Mutating a minibinder against a halobacterial UspA protein

The target was a nucleotide-binding protein of the universal stress protein A (UspA) family from Halobacteria, or possibly one domain of it.

Target sequence: MSFETYLVPTDGSDPAEAAAERAFDLAAQCNASIHVLSVADDSVWAGIAQGDDTAEIRERLHERASNRALTLRKDAQDRGLDAIVAVRTGTPADEIVEYASTEPIDAIVMGTAGRGGLRRAIVGSVADKVVRTAPVPVMTVNTTTAEGDDPRPLATPTG

The binder was a minibinder of 63 residues.

Starting sequence: DDEDEEKIRKLLELAEAAVKSLKRKRSDKPEIIEIYVPLGDRIIVIEIDVRPGKATIRIYVFD

Predicted starting complex, target first:
């Protein structure tokens, strides 16, 4: 395997921004290309809002997702990187894993909130689900203040 | 397996690039990078912890 194309999911959060910055630095060092993926997350409202308002909400979510992805692509291009944008609608973790499965992605670079995944479970974490199901290596970037660094296994082995 | 050894070698190159990237950016904003690599039935995790004045790399293997 070679690390020539990185998938950079973004939801506009500070962790996602930190991960994107790291991915761009790595891509510059490794001559890699960037795919910026923004997912219009419809998983929260899909079980509550059913009716006339769902189409307008989806359009607004898609527009916000598109704007975030275009902003990151511009940042990558300003650094001289080859970058493209993709926007999907759905559950973020599922869409990220599907994209990495169907496109020429060599690694996923994404942010995590709070402490790193090995040390603590991240509640409702997209990164946790992506790490467990992705078909390619996943690099997680955590920018929290490092107050404790007691490493722990990702999962307890089962026989 | 020779393919597994090549994958690990390339992964270590990526980890080294990540360490260099962290050292260049900041000394006052610690970051922890973890690289999760599925390899058959195993998961290899490379933990990169860069702090002011120190950088450590830890490797874990999970079955």
């Amino acid at each position: 395997m070679s690390f020539e194309t990185y998938l950079v999911p973004t939801d506009g959060s500070d962790p996602a921004e930190a991960a994107a910055e790291r991915a761009f630095d790595l891509a510059a060092q490794c001559n890699a290309s960037i795919h910026v993926l923004s997912v219009a997350d419809d998983s929260v409202w899909a079980g509550i809002a059913q009716g006339d308002d769902t189409a307008e909400i989806r359009e607004r979510l898609h527009e916000r997702a598109s704007n975030r992805a275009l902003t990151l692509r511009k940042d990558a291009q300003d650094r001289g990187l080859d970058a493209i944008v993709a926007v999907r609608t759905g559950t973020p973790a599922d869409e990220i894993v599907e994209y990495a499965s169907t496109e020429p992605i060599d690694a996923i670079v994404m942010g995590t909130a709070g402490r790193g995944g090995l040390r603590r479970a991240i509640v409702g974490s997209v990164a946790d689900k992506v790490v467990r199901t992705a078909p390619v290596p996943v690099m997680t970037v955590n920018t929290t203040t490092a107050e404790g660094d007691d490493p722990r296994p990702l999962a307890t082995p089962t026989g | 397996d020779d393919e597994d050894e090549e994958k690990i070698r390339k992964l270590l190159e990526l980890a080294e690039a990540a360490v260099k990237s962290l050292k260049r950016k900041r000394s006052d904003k610690p970051e922890i990078i973890e690289i999760y690599v599925p390899l058959g039935d195993r998961i290899i995790v490379i933990e990169i912890d860069v702090r002011p004045g120190k950088a450590t790399i830890r490797i874990y293997v999970f079955d």

The site included the target's N-terminus, a helix bearing R22, D25, L26 and Q29, and a strand running from V138 to N142. The binder's first strand paired with that strand, while its first helix lay across the target's F3, M139 and R22. Nothing here was made or measured, and all structures and outcomes are predictions. Each mutant was built from and compared with the reference, the best design up to that point. Mutations always name binder residues.

With I33F, predicted binding deteriorated relative to the reference. I33, on the binder's first strand, had rested against the target's R22 and M139. The mutant could not be placed reliably, so its contacts are unknown, but an aromatic ring may be too bulky for this space.

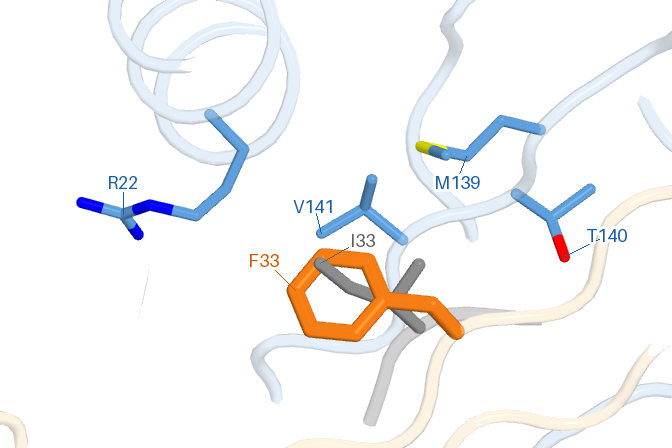
I33F beside the target's R22, M139, T140 and V141, with the old side chain gray, the new one orange and target residues blue. These views use one predicted model apiece and draw its polar contacts as dashes; some don't hold up in repeat predictions, and the text doesn't count them.

The modelled grip of F62L on the target tightened. Near the binder's C-terminus, phenylalanine had leaned on the target's P153, whereas leucine lay against the target's R132. Arginine has a nonpolar stem, which a smaller aliphatic side chain may fit well. This mutant became the reference.

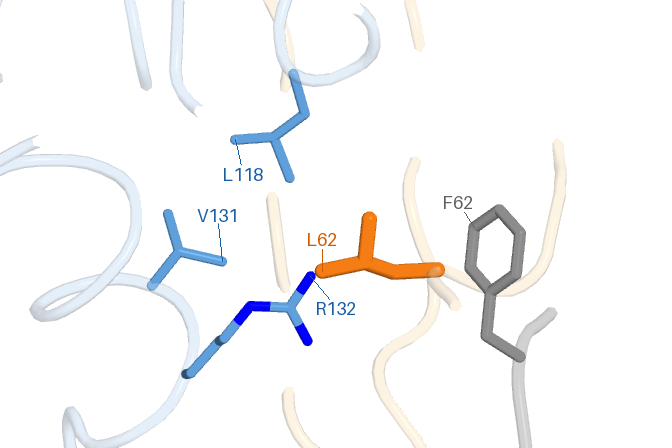
F62L with the target's L118, V131 and R132, the old binder laid onto the new pose.

I43M did not appreciably alter the predicted association. Isoleucine, on the second strand, had contacted the target's R132, while methionine only grazed the target's V131. That contact with R132 was apparently dispensable, but the mutation offered no advantage and was dropped.

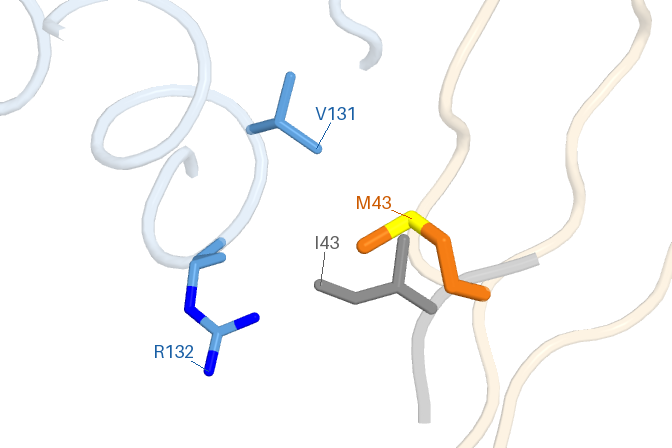
I43M near the target's V131 and R132.

The E47Q mutant was predicted to bind more strongly. Neither residue at this second-strand position touched the target consistently, so the contacts do not explain the gain. Removing a negative charge might help against an acidic target. E47Q joined F62L in the reference.

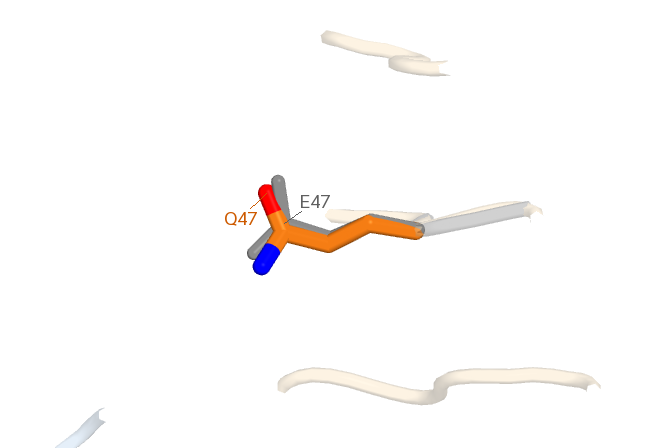
E47Q, with no target residue close enough to be drawn.

In the A18M mutant, computed recognition of the target was poorer. Alanine, in the first helix, had just brushed the target's L26 and M139. Methionine pressed against both and against the target's R22, but the binder's S21 lost its hydrogen bonds to the target's R22 and D25. The longer side chain may have displaced the helix.

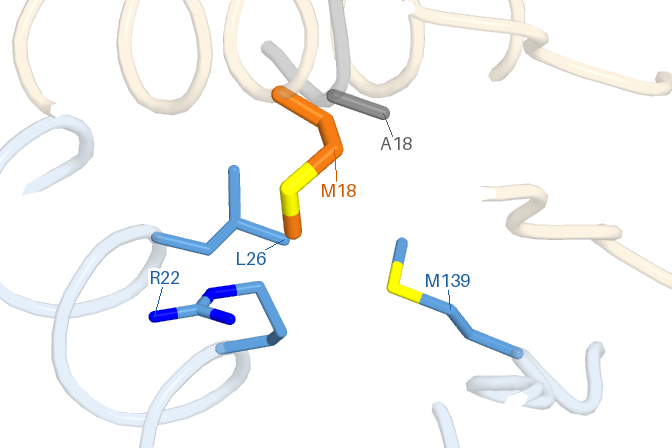
A18M among the target's R22, L26 and M139.

In the presence of E34K, modelled binding appeared diminished. Lysine kept this strand position's backbone hydrogen bonding with the target's T140, but the binder shifted, and its R24 lost a salt bridge to the target's D25. Strand pairing alone evidently did not make the two side chains interchangeable.

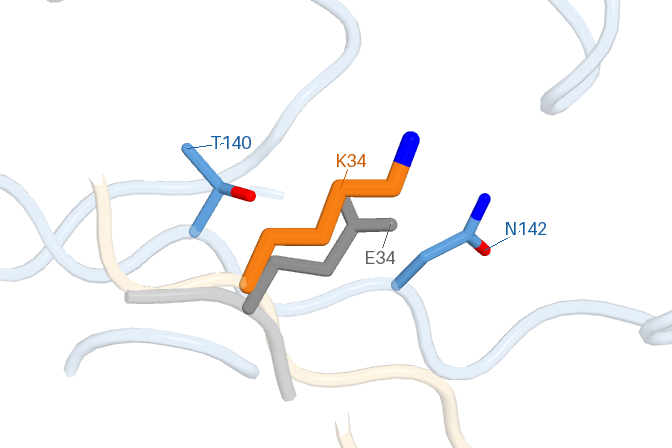
E34K beside the target's T140 and N142.

For P30K, the prediction was a decline in binding. Proline, in the loop before the first strand, had skimmed the target's N142, T143 and T144. Lysine gained a backbone hydrogen bond with the target's T144, while the binder's K25 lost one to the target's R22. Proline's rigidity may have been worth more than the new bond.

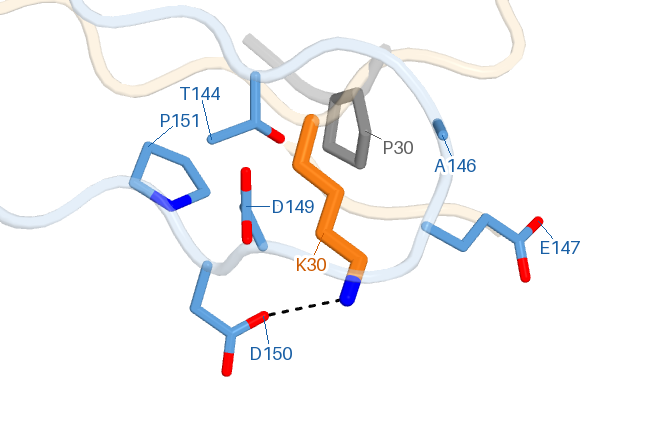
P30K near the target's T144, A146, E147 and D150.

The computed hold of S27V on the target loosened sharply. Serine, in the same loop, had only grazed the target's R22, and valine made no lasting contact. Nearby, the binder's S21, R24 and K25 lost polar links to the target's R22 and D25, although K25 gained a salt bridge to the latter. A branched, nonpolar residue may have distorted the loop.

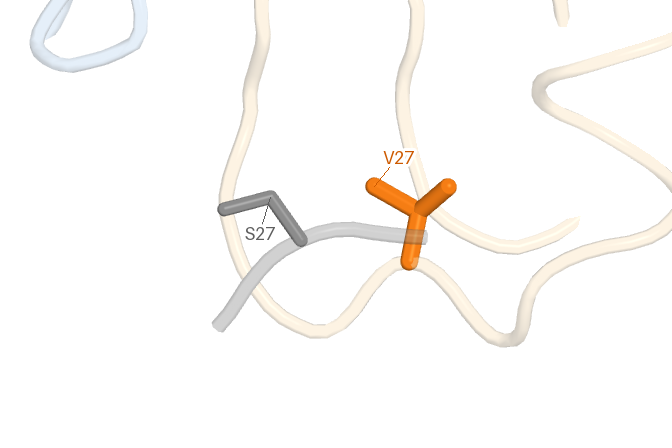
S27V, the old binder laid onto the new pose, with no target residue close enough to be drawn.

S21E weakened the predicted association. Serine, in the first helix, had hydrogen-bonded to the target's R22 and D25. Glutamate lost those bonds and brought its negative charge close to that of the target's D25, and the binder moved. Repulsion between the two acids is a likely cause.

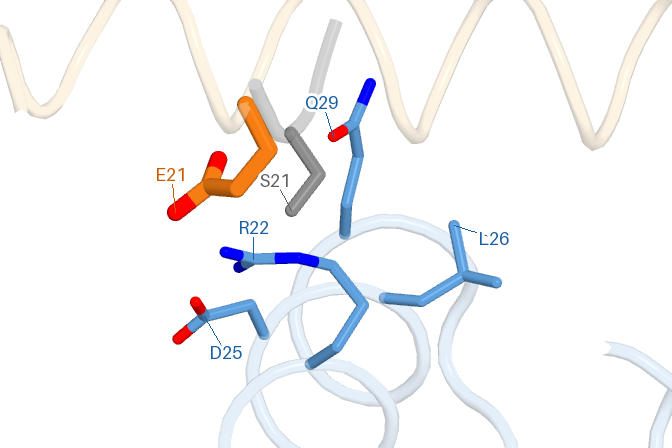
S21E facing the target's R22, D25, L26 and Q29.

The A17G mutant was expected to bind much more strongly. Alanine had lightly touched the target's L26, Q29 and C30, whereas glycine formed a backbone hydrogen bond to the target's Q29. The binder shifted, giving up some polar links to the target's R22 and D25 but bringing its E13 against the target's F3 and its A18 against the target's M139. Glycine usually destabilizes helices, but here losing a methyl group probably allowed a closer fit. The reference became F62L+E47Q+A17G.

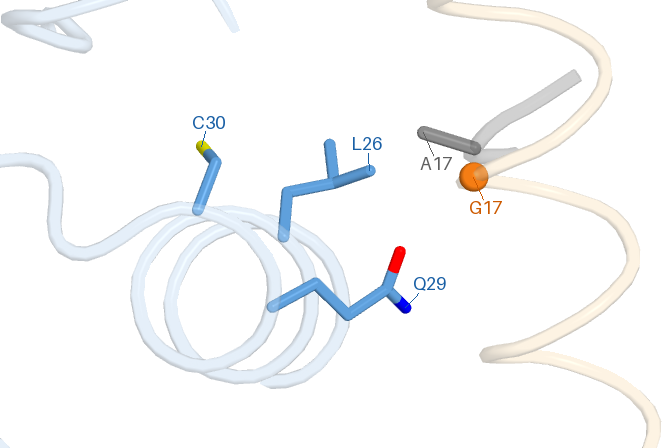
A17G opposite the target's L26, Q29 and C30.

When A18M was tried on this new reference, predicted recognition was far poorer. Methionine kept alanine's contact with the target's M139 and added one with the target's L26. However, the binder's G17, E13 and L14 lost their links to the target's Q29, F3 and P137, respectively. As before, the extra bulk seemed to unseat the helix.

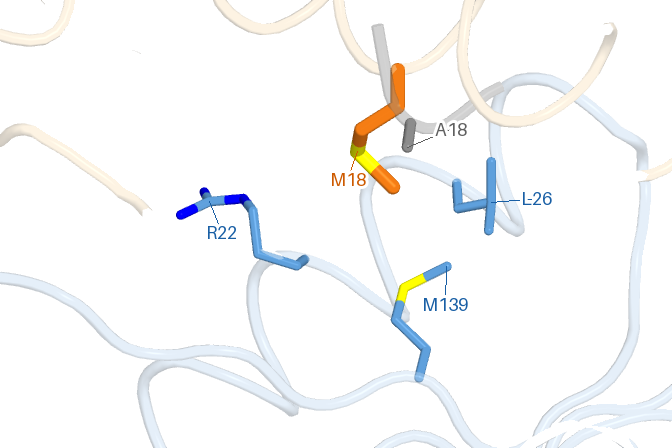
A18M with the target's R22, L26 and M139.

With K10R, computed binding appeared unaffected. Lysine, in the first helix, had lain against the target's M1 and F3. Arginine kept the F3 contact and traded M1 for a salt bridge to the target's D106. Either long, basic side chain seemed to serve, and lysine was retained.

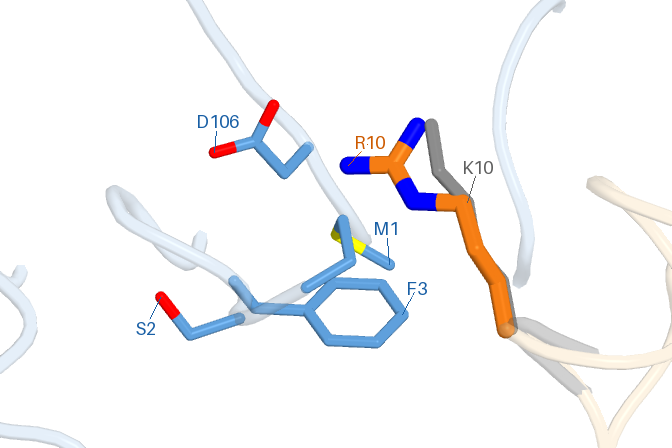
K10R near the target's M1, S2, F3 and D106.

For E34N, modelled binding fell below that of the reference. Asparagine preserved the backbone pairing with the target's T140 and reached the target's P153, while the binder's A18 left the target's M139. Both replacements of E34 removed a negative charge, which may matter near the target's R119, though no salt bridge was seen to confirm this.

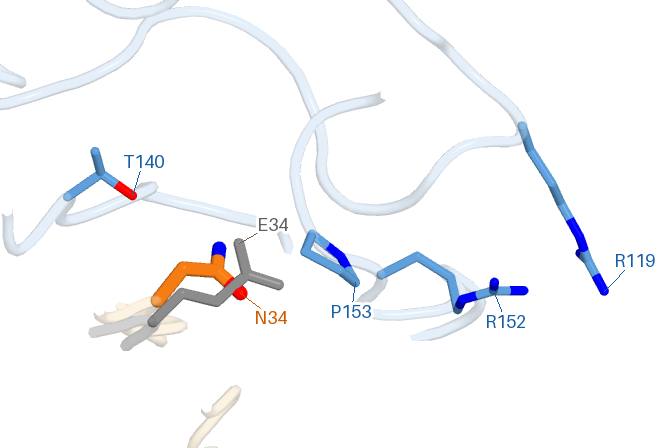
E34N with the target's R119, T140, R152 and P153.

The predicted grip of Y36M neither tightened nor loosened. Like tyrosine, methionine touched the target's V131 and T140 and paired through its backbone with the target's V138. It exchanged side-chain contact with V138 for the target's I122 as the binder shifted. This strand position apparently did not need an aromatic ring, but tyrosine was kept.

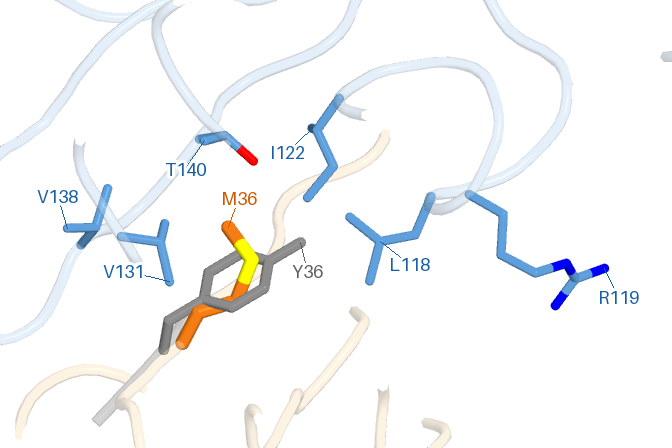
Y36M among the target's I122, V131, V138 and T140.

P30K, now combined with A17G, again weakened the computed association. Where proline had made only glancing contacts, lysine formed a backbone hydrogen bond with the target's T144 and a salt bridge to the target's D150. Yet the binder's A18 and K25 lost contact with the target's M139 and R22, again consistent with proline holding the loop in a useful shape.

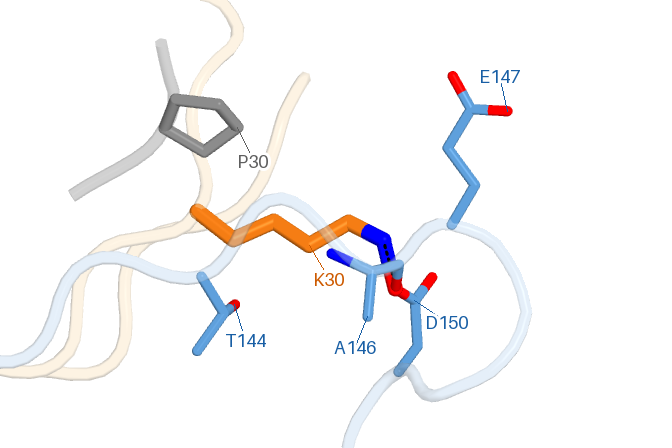
P30K beside the target's T144, A146, E147 and D150.

The E31I mutant was predicted to bind much less strongly. Glutamate, just before the first strand, had formed a salt bridge with the target's R22 and touched the target's V141. Isoleucine met only the target's T143, the binder shifted, and its K10 and E13 came off the target's F3. The charge pair probably helped to position the whole binder.

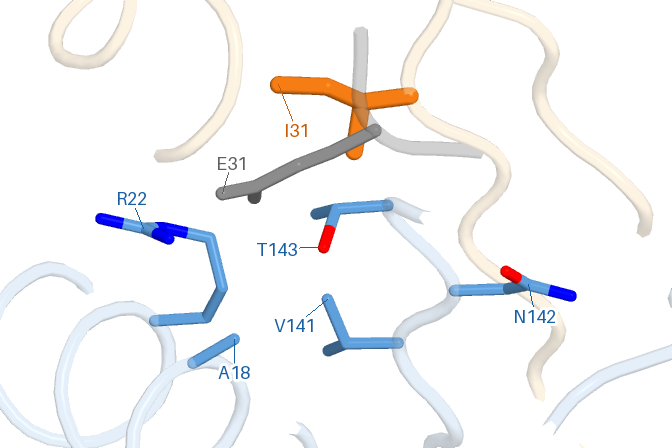
E31I with the target's R22, V141, N142 and T143.

In the L62S mutant, modelled recognition was markedly poorer. Leucine had rested against the target's R132, but serine found no stable partner, and the binder's I43 lost its contact with that arginine too. A small polar side chain presumably could not cover the nonpolar stem.

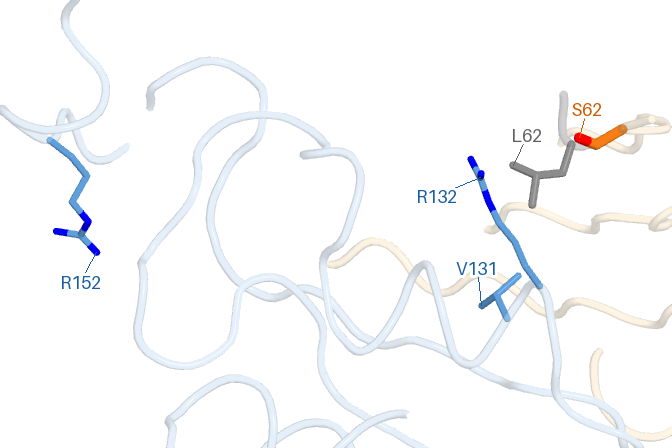
L62S near the target's V131, R132 and R152.

In the presence of D63Y, predicted binding appeared about the same. The C-terminal aspartate had made a backbone hydrogen bond to the target's R132, which tyrosine merely brushed. The binder shifted, and its L62 left that arginine while its L14 and L22 gained contacts with the target's A107 and R22. These changes may have balanced out, and the mutation was not kept.

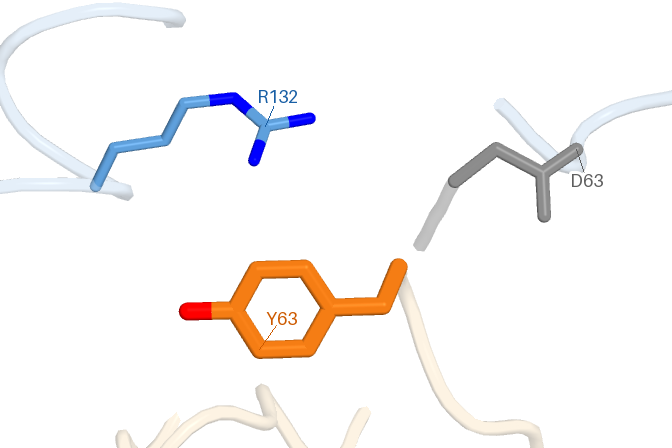
D63Y beside the target's R132.

With L14E, computed binding deteriorated greatly. Leucine, in the first helix, had nestled among the target's F3, Y6, P137 and M139. Glutamate only grazed the target's first three residues, the binder moved, and its G17 lost the hydrogen bond to the target's Q29. This largely nonpolar patch probably could not accommodate a charge.

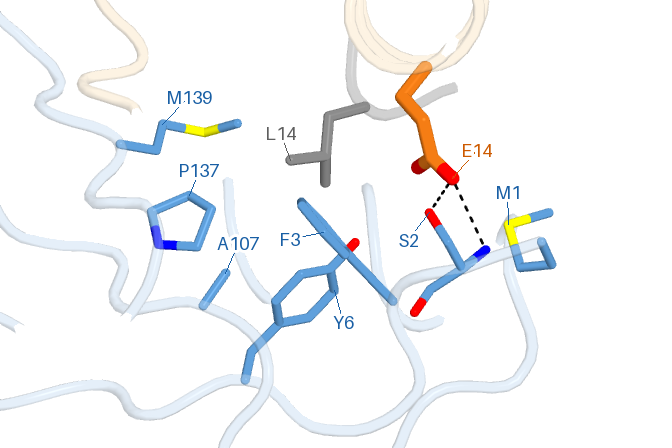
L14E with the target's F3, Y6, P137 and M139.

The best design overall was F62L+E47Q+A17G. It had a confidently modelled interface and was predicted to bind far better than the starting design.

Final sequence: DDEDEEKIRKLLELAEGAVKSLKRKRSDKPEIIEIYVPLGDRIIVIQIDVRPGKATIRIYVLD

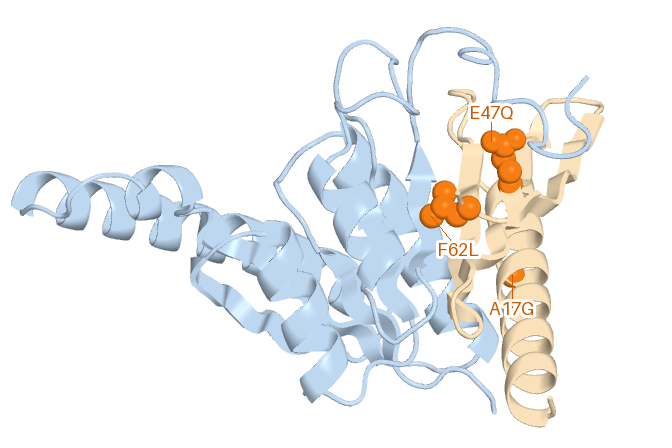
The final complex, with the target pale blue, the binder pale orange and the side chains that differ from the start as orange spheres.

The predictions favored a binder whose strand paired with the target's V138, T140 and N142 and whose helix sat close to the target. On that helix, they favored leucine at position 14 for the patch around the target's F3 and M139, glycine at 17, alanine at 18, and serine at 21 facing the target's R22 and D25. Beyond the helix, they favored S27 and P30 in the binder's loop, glutamate at 31 to pair with the target's R22, isoleucine at 33 and glutamate at 34. Leucine suited position 62, near the target's R132, and glutamine was preferred at 47 for reasons that remained unclear. Binder positions 10, 36, 43 and 63 tolerated the one substitution each received.

The predictions disfavored extra bulk at binder positions 18 and 33, an acid at 14 or 21, loss of the acid at 31 or 34, and a small polar residue at 62. They also argued against adding a local contact at the expense of the fit of the helix and loop.